Designing a minibinder against a bacterial thioesterase

The edge of a β-strand poses a chemical problem in two parts. Its backbone offers hydrogen bonds to any well-aligned strand, but a partner must also suit the side chains around it. On this bacterial thioesterase, those include charged groups along the strand and hydrophobic ones on an adjacent helix.

Target sequence: MSQTFSTPIELRFSDLDLYGHVNSVVYFTYLETARVKLFQDFFHDMTARNIFTLVVRAECDYKLPILFGDSLIVSVNIGRIGTSSFDLDYRLHDGSEKTYATARTTMVCFDNVRKTTIPVPNSITTMA

Starting binder sequence: MEDYEKITLELKRVSPNRLTVTLSAETDDGTDELEEEASLEEMEQNFIEQLRLLLRRFYERLQQ

Folding the sequences together gives this model.
Amino acid sequence: MSQTFSTPIELRFSDLDLYGHVNSVVYFTYLETARVKLFQDFFHDMTARNIFTLVVRAECDYKLPILFGDSLIVSVNIGRIGTSSFDLDYRLHDGSEKTYATARTTMVCFDNVRKTTIPVPNSITTMA
Amino acid sequence: MEDYEKITLELKRVSPNRLTVTLSAETDDGTDELEEEASLEEMEQNFIEQLRLLLRRFYERLQQ
């Protein structure tokens, strides 16, 4: 079964639109914050080896608005693993069954020196 | 207020350093798309800012 990694996300007043709802674009910043925080050691190790993971697709399915004062947790798991790509699956929620959104980013493993894709490292499979 | 049901950003490589960026937004009324060209460097360094700019232009188009 895939491992799920979770982190609380601090809402900022500047995240809100005039109606007190988190702006749709800001949800994508929450995904980025969560993946960097939860997989920091992995990304750091890859970068040291000149292997970058690039976001080539990002999608967010909006279910409920996030309001100021709401609790926000982002849970992330590794989903599909292809030859040179893998998915991160996200759930934005309040720590219970209230789901604000689900999302997915598709990441490609890339040799930054040769400017070409490479196979998904085994460390990704280990964290799945 | 924005009533998006789903937003998708997709990057497609057209040359070693150039990308096509497609933004699509789904609402009750259907799906709208915007396609732009960007450099790999810009997307690596400023993914969220580039997304914000694309969504702003997309939103402005929908309002006319």

Every structure and every effect on binding described here is computed rather than measured.

The 64-residue binder lays its first strand along the target's, with binder residues 5, 7, 9 and 11 making backbone hydrogen bonds to target Tyr62, Cys60, Ala58 and Val56. Its second helix rests on target Val25, Glu32 and Val55. All mutations are in the binder, and each design is built from and compared with the running best, initially the starting sequence.

1. I7A/R52Y/L55I is predicted to diminish binding. Beforehand, binder Ile7 lies against target Phe28 and Tyr62, binder Leu55 meets target Val25, and binder Arg52 grazes target Thr29. The variant cannot be placed reliably, so its contacts are unknown. Alanine would cover much less of the aromatic rings, a plausible cost, although the other mutations may contribute.

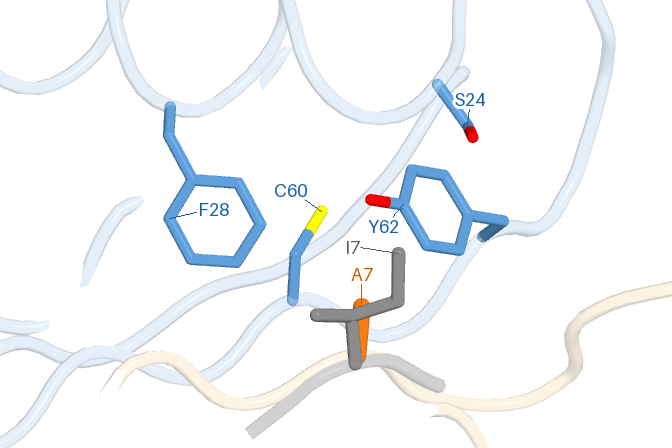
I7A beside target Ser24, Phe28, Cys60 and Tyr62, with the old side chain gray, the new one orange and target residues blue. Each close-up shows one of several predicted models, with close polar atoms joined by dashes; the discussion ignores those that don't recur across predictions.

2. K6F greatly diminishes predicted binding. Binder Lys6 lies across target Glu59 and Asp61 and forms a salt bridge with the former; with phenylalanine, no dependable arrangement emerges. The likely reason is that an uncharged ring cannot replace lysine's positive charge beside these carboxylates.

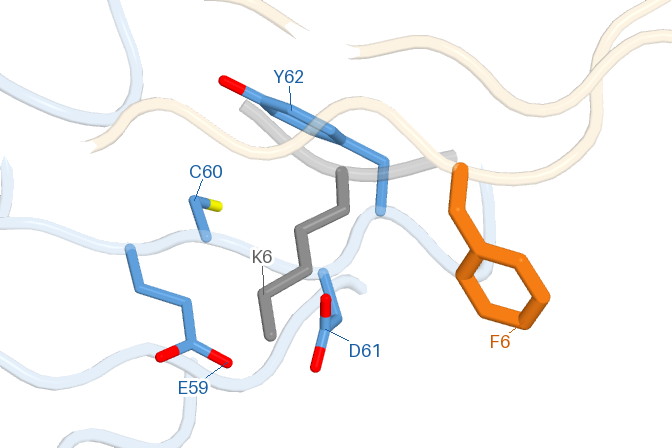
K6F with target Glu59, Cys60, Asp61 and Tyr62.

3. T8V/L11A/E44R is predicted to boost binding and becomes the running best. Binder Val8 keeps threonine's contact with target Glu59, and binder Ala11 keeps both the packing and the backbone bond to target Val56. Binder Arg44 settles against target Phe52, which glutamate only brushed. Elsewhere, binder Lys6 gains a salt bridge to target Asp61. Valine suits a strand and arginine can lie flat on an aromatic ring, but the gain belongs to the set as a whole.

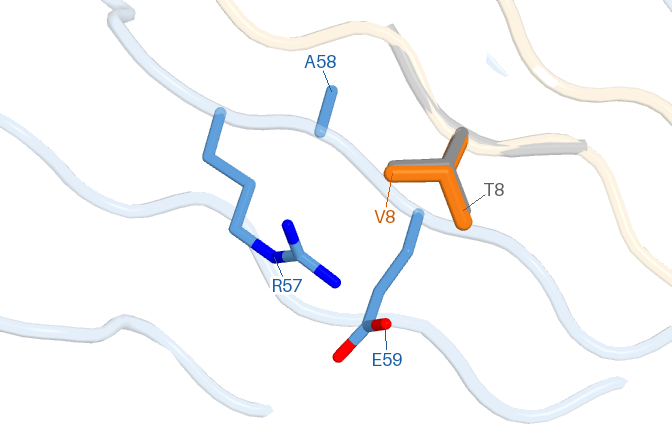
T8V with target Arg57, Ala58 and Glu59.

4. Y4I/L51I boosts predicted binding, and both mutations are carried forward. Binder Ile4 rests against target Tyr62, where tyrosine made only glancing contact. Binder Ile51 meets target Val25 and Phe28, as leucine did. The added hydrophobic packing at position 4 is a reasonable explanation, though neither mutation is tested alone.

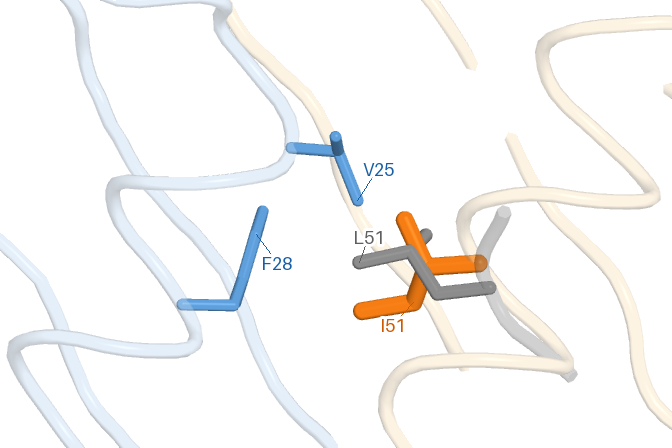
L51I with target Val25 and Phe28.

5. With K6I/R13D, binding is predicted to diminish sharply. In the running best, binder Lys6 pairs with target Glu59, and binder Arg13 hydrogen-bonds to the backbone of target Lys115. The variant has no trustworthy placement. Isoleucine cannot form a salt bridge, and aspartate lacks arginine's reach and hydrogen-bond donors, so both changes may hurt.

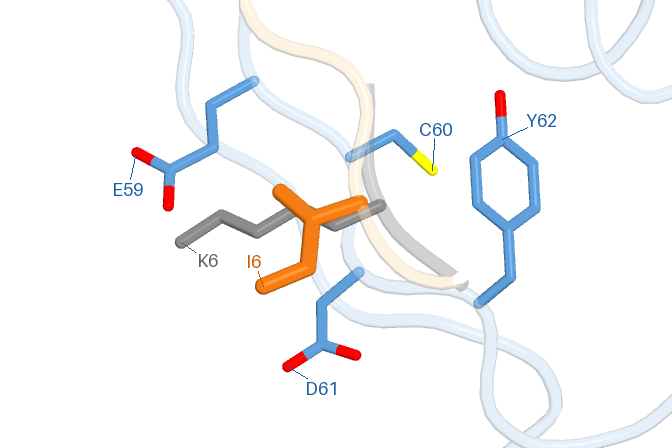
K6I with target Glu59, Cys60, Asp61 and Tyr62.

6. E5D/K6D/E10V is predicted to diminish binding greatly. Binder Glu5 had bonded to target Tyr62 through its backbone, while binder Glu10 only skimmed target Val56 and Arg57. The new complex is too uncertain to read. Aspartate in place of binder Lys6 would face target Glu59 and Asp61, probably turning attraction into repulsion, and aspartate is also a poor strand former.

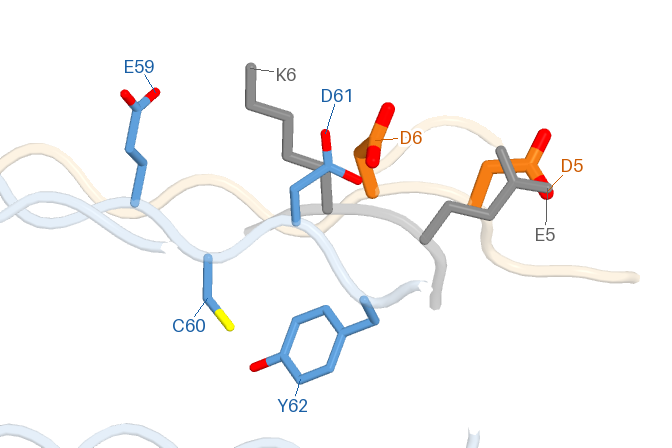
K6D and E5D, laid onto the earlier design's pose, with target Glu59, Cys60, Asp61 and Tyr62.

7. E5W leaves predicted binding essentially unchanged, and the running best keeps Glu5. Both residues make the same backbone hydrogen bond to target Tyr62. That such different side chains fare alike suggests this position works mainly through its main chain.

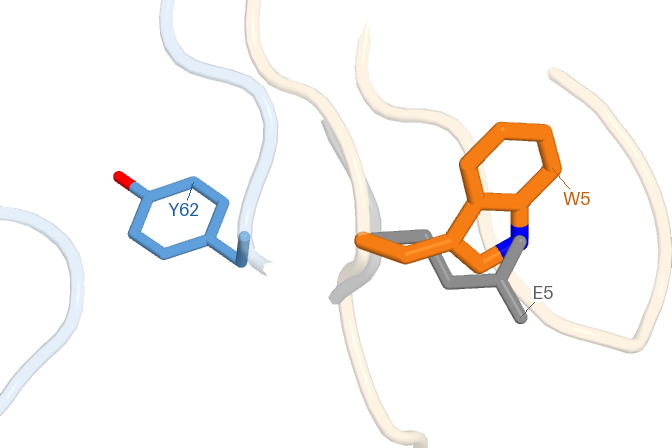
E5W with target Tyr62.

8. For P16V/L40I/R52K, the prediction is diminished binding. Binder Val16 and Lys52 make fuller contact than their predecessors with target Lys115 and Val25, respectively. However, binder Ile40 retains target Leu54 and Phe110 while losing leucine's contact with target Lys115, and binder Ile48 no longer packs against target Glu32. The losses may outweigh the gains, but no single mutation can be blamed.

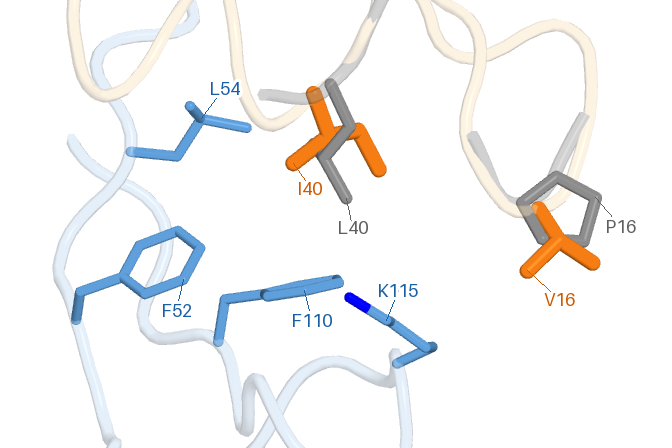
L40I and P16V with target Phe52, Leu54, Phe110 and Lys115.

9. E10Y/R44K strongly diminishes predicted binding. Binder Tyr10 lies against target Arg57, which glutamate had only grazed. Binder Lys44 keeps target Phe52, adds target Leu54 and hydrogen-bonds to target Asn112, while binder Ile48 loses target Thr29. These contacts do not explain so large a drop. Removing a negative charge near target Arg57 is one possible cause.

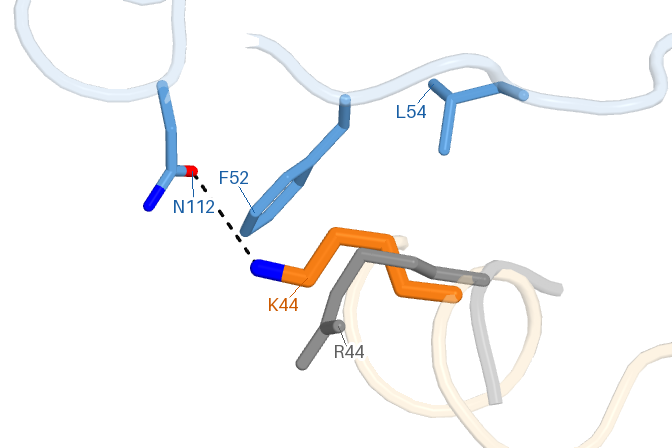
R44K with target Phe52, Leu54 and Asn112.

10. A11V/L40F is predicted to diminish binding. Binder Val11 engages target Val56 as alanine did. Binder Phe40 stays on target Leu54 and Phe110 but loses target Lys115, and the hydrogen bond from binder Arg13 to that lysine also disappears. Contacts with target Tyr19 and Thr29 go too, suggesting that the added bulk shifts how the binder sits.

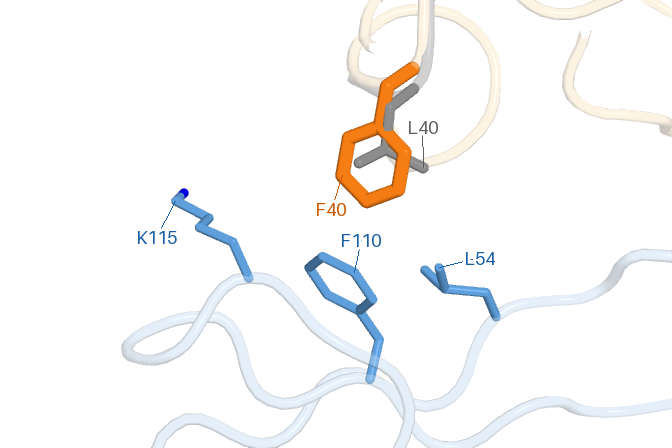
L40F with target Leu54, Phe110 and Lys115.

11. Under E10P, predicted binding diminishes steeply. Binder Glu10 has only marginal contact with target Val56 and Arg57, yet the proline variant cannot be positioned with confidence. The cause probably lies in the backbone: proline lacks an amide hydrogen and restricts the chain's angles, which could distort the strand between binder residues 9 and 11, both bonded to the target.

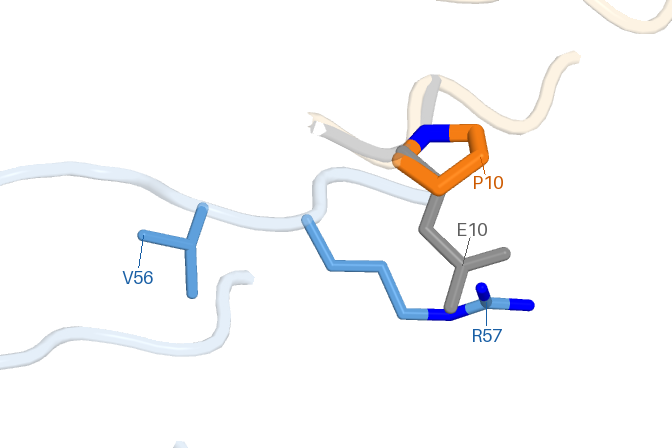
E10P with target Val56 and Arg57.

12. A11V/R13Q diminishes predicted binding. Binder Val11 again preserves the contacts with target Val56, but binder Gln13 finds no lasting partner where arginine reached the backbone of target Lys115. Binder Met1 also leaves target Tyr19. Glutamine may be too short, although a cost from valine cannot be excluded.

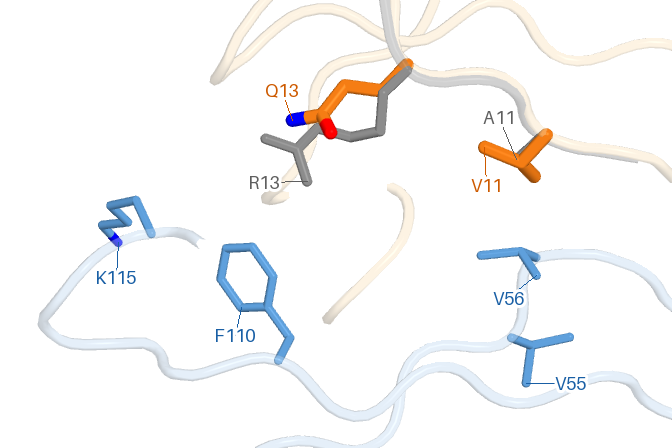
A11V and R13Q with target Val55, Val56, Phe110 and Lys115.

13. R13I is predicted to diminish binding. The hydrogen bond to the backbone of target Lys115 is lost, and isoleucine makes no stable contact in return. This design isolates binder position 13 and supports the inference that a long hydrogen-bond donor is useful there.

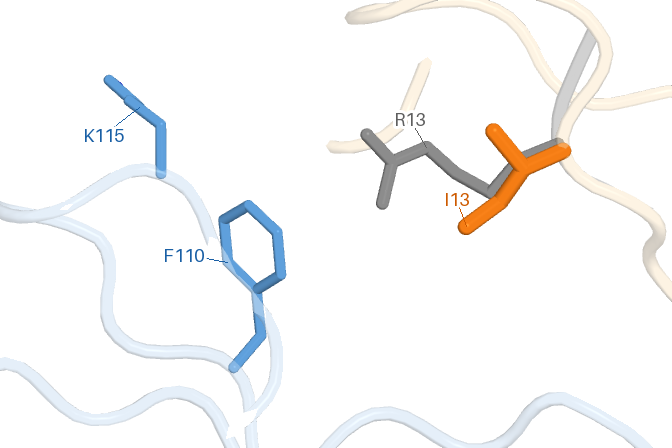
R13I with target Phe110 and Lys115.

14. K6W/V8T/I51L severely diminishes predicted binding. With no reliable model of the complex, the fate of the contacts to target Glu59, Asp61, Val25 and Phe28 is unknown. V8T and I51L restore starting residues, so suspicion falls mainly on tryptophan, which removes the charge of binder Lys6 just as phenylalanine did.

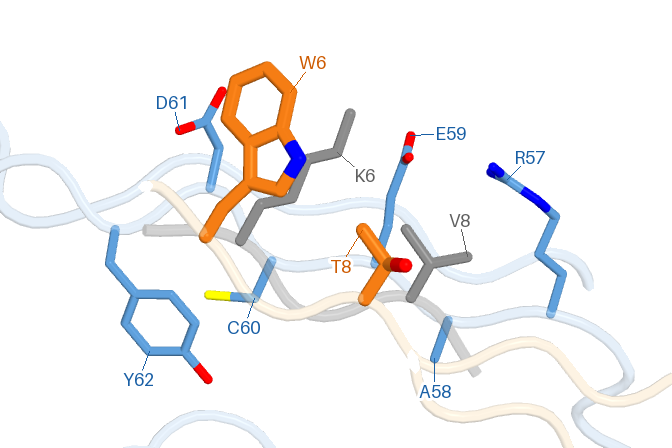
K6W and V8T, laid onto the earlier design's pose, with target Arg57 through Tyr62.

15. L9F is predicted to boost binding and joins the running best. Binder Phe9 keeps leucine's backbone bond to target Ala58 and adds no new partner, while binder Lys6 loses its packing against target Glu59. The contacts do not explain the gain. Phenylalanine might steady the binder's own strand, but that is conjecture.

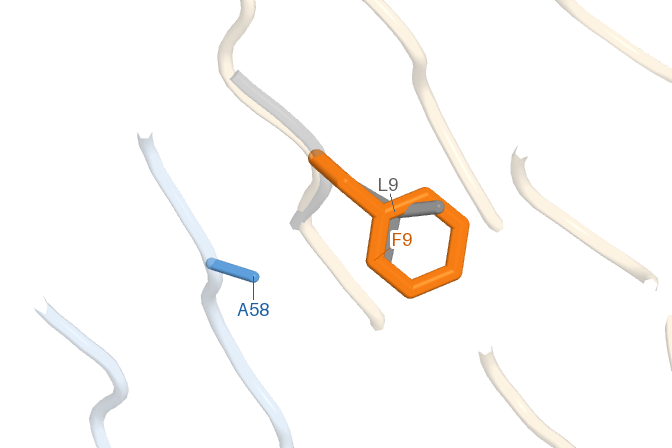
L9F with target Ala58.

16. With I48A, predicted binding diminishes greatly. Binder Ile48 presses against target Phe28 and Glu32, whereas alanine merely skims target Val25, Thr29 and Glu32. New contacts from binder Phe47 to target Ala58 and binder Arg52 to target Val25 do not compensate. A methyl group seems too small to fill the space between the helices.

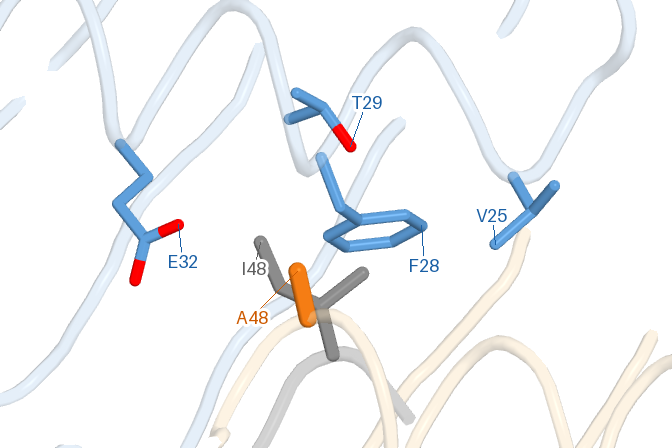
I48A with target Val25, Phe28, Thr29 and Glu32.

17. M1S/N17T is predicted to boost binding, and both mutations are kept. Binder Met1 had brushed target Asp17 and His21, and binder Asn17 had brushed target Lys115. Neither new loop residue touches the target consistently, so the contacts leave this improvement unexplained.

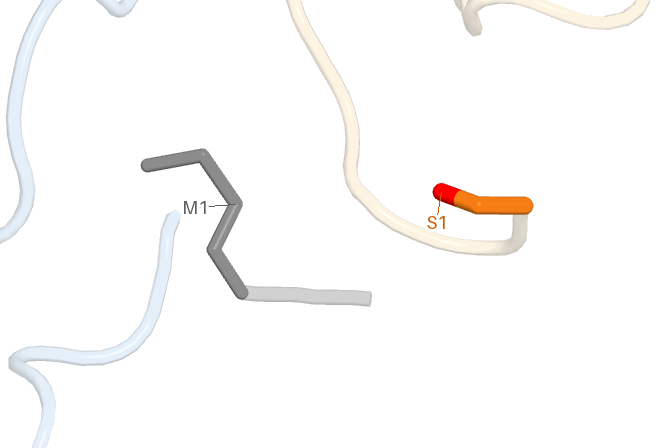
M1S, with the old binder laid onto the new pose and no target residue near enough to draw.

Design 17 is the overall best, with predicted binding far better than at the start. It carries M1S/Y4I/T8V/L9F/L11A/N17T/E44R/L51I.

Final binder sequence: SEDIEKIVFEAKRVSPTRLTVTLSAETDDGTDELEEEASLEEMRQNFIEQIRLLLRRFYERLQQ

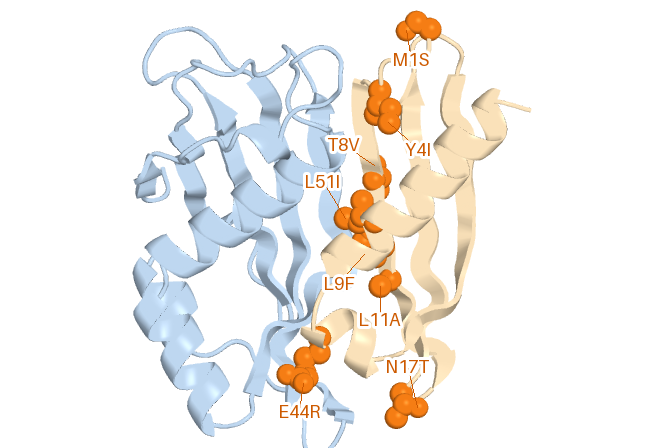
The whole final complex, with the target pale blue, the binder pale orange and side chains that differ from the start as orange spheres.

The predictions favor a binder whose first strand pairs with the target through the backbone at positions 5, 7, 9 and 11, with no proline interrupting it. Position 5 tolerates a very different side chain, and position 9 does better with phenylalanine than leucine. Position 11 is alanine in the best design, and both designs with valine there fare worse, though each has another mutation.

Along that strand, they favor complementary polar groups. Binder Lys6 faces target Glu59 and Asp61, and binder Arg13 reaches the backbone of target Lys115; every design replacing either loses predicted binding. Binder Glu10, which forms a salt bridge with target Arg57 in the final model, also appears worth keeping, on less direct evidence.

Around the strand, they favor well-fitted aliphatic side chains, most clearly binder Ile48 against target Phe28, Thr29 and Glu32. Support for the rest comes from combined mutations: binder Ile4 and Ile7 on target Tyr62, binder Ile51 and Leu55 on target Val25, and binder Leu40 on target Leu54, Phe110 and Lys115, with binder Arg44 nearby on target Phe52. The changes to avoid above all are removing the positive charge at binder position 6, putting proline in the paired strand and shrinking binder position 48.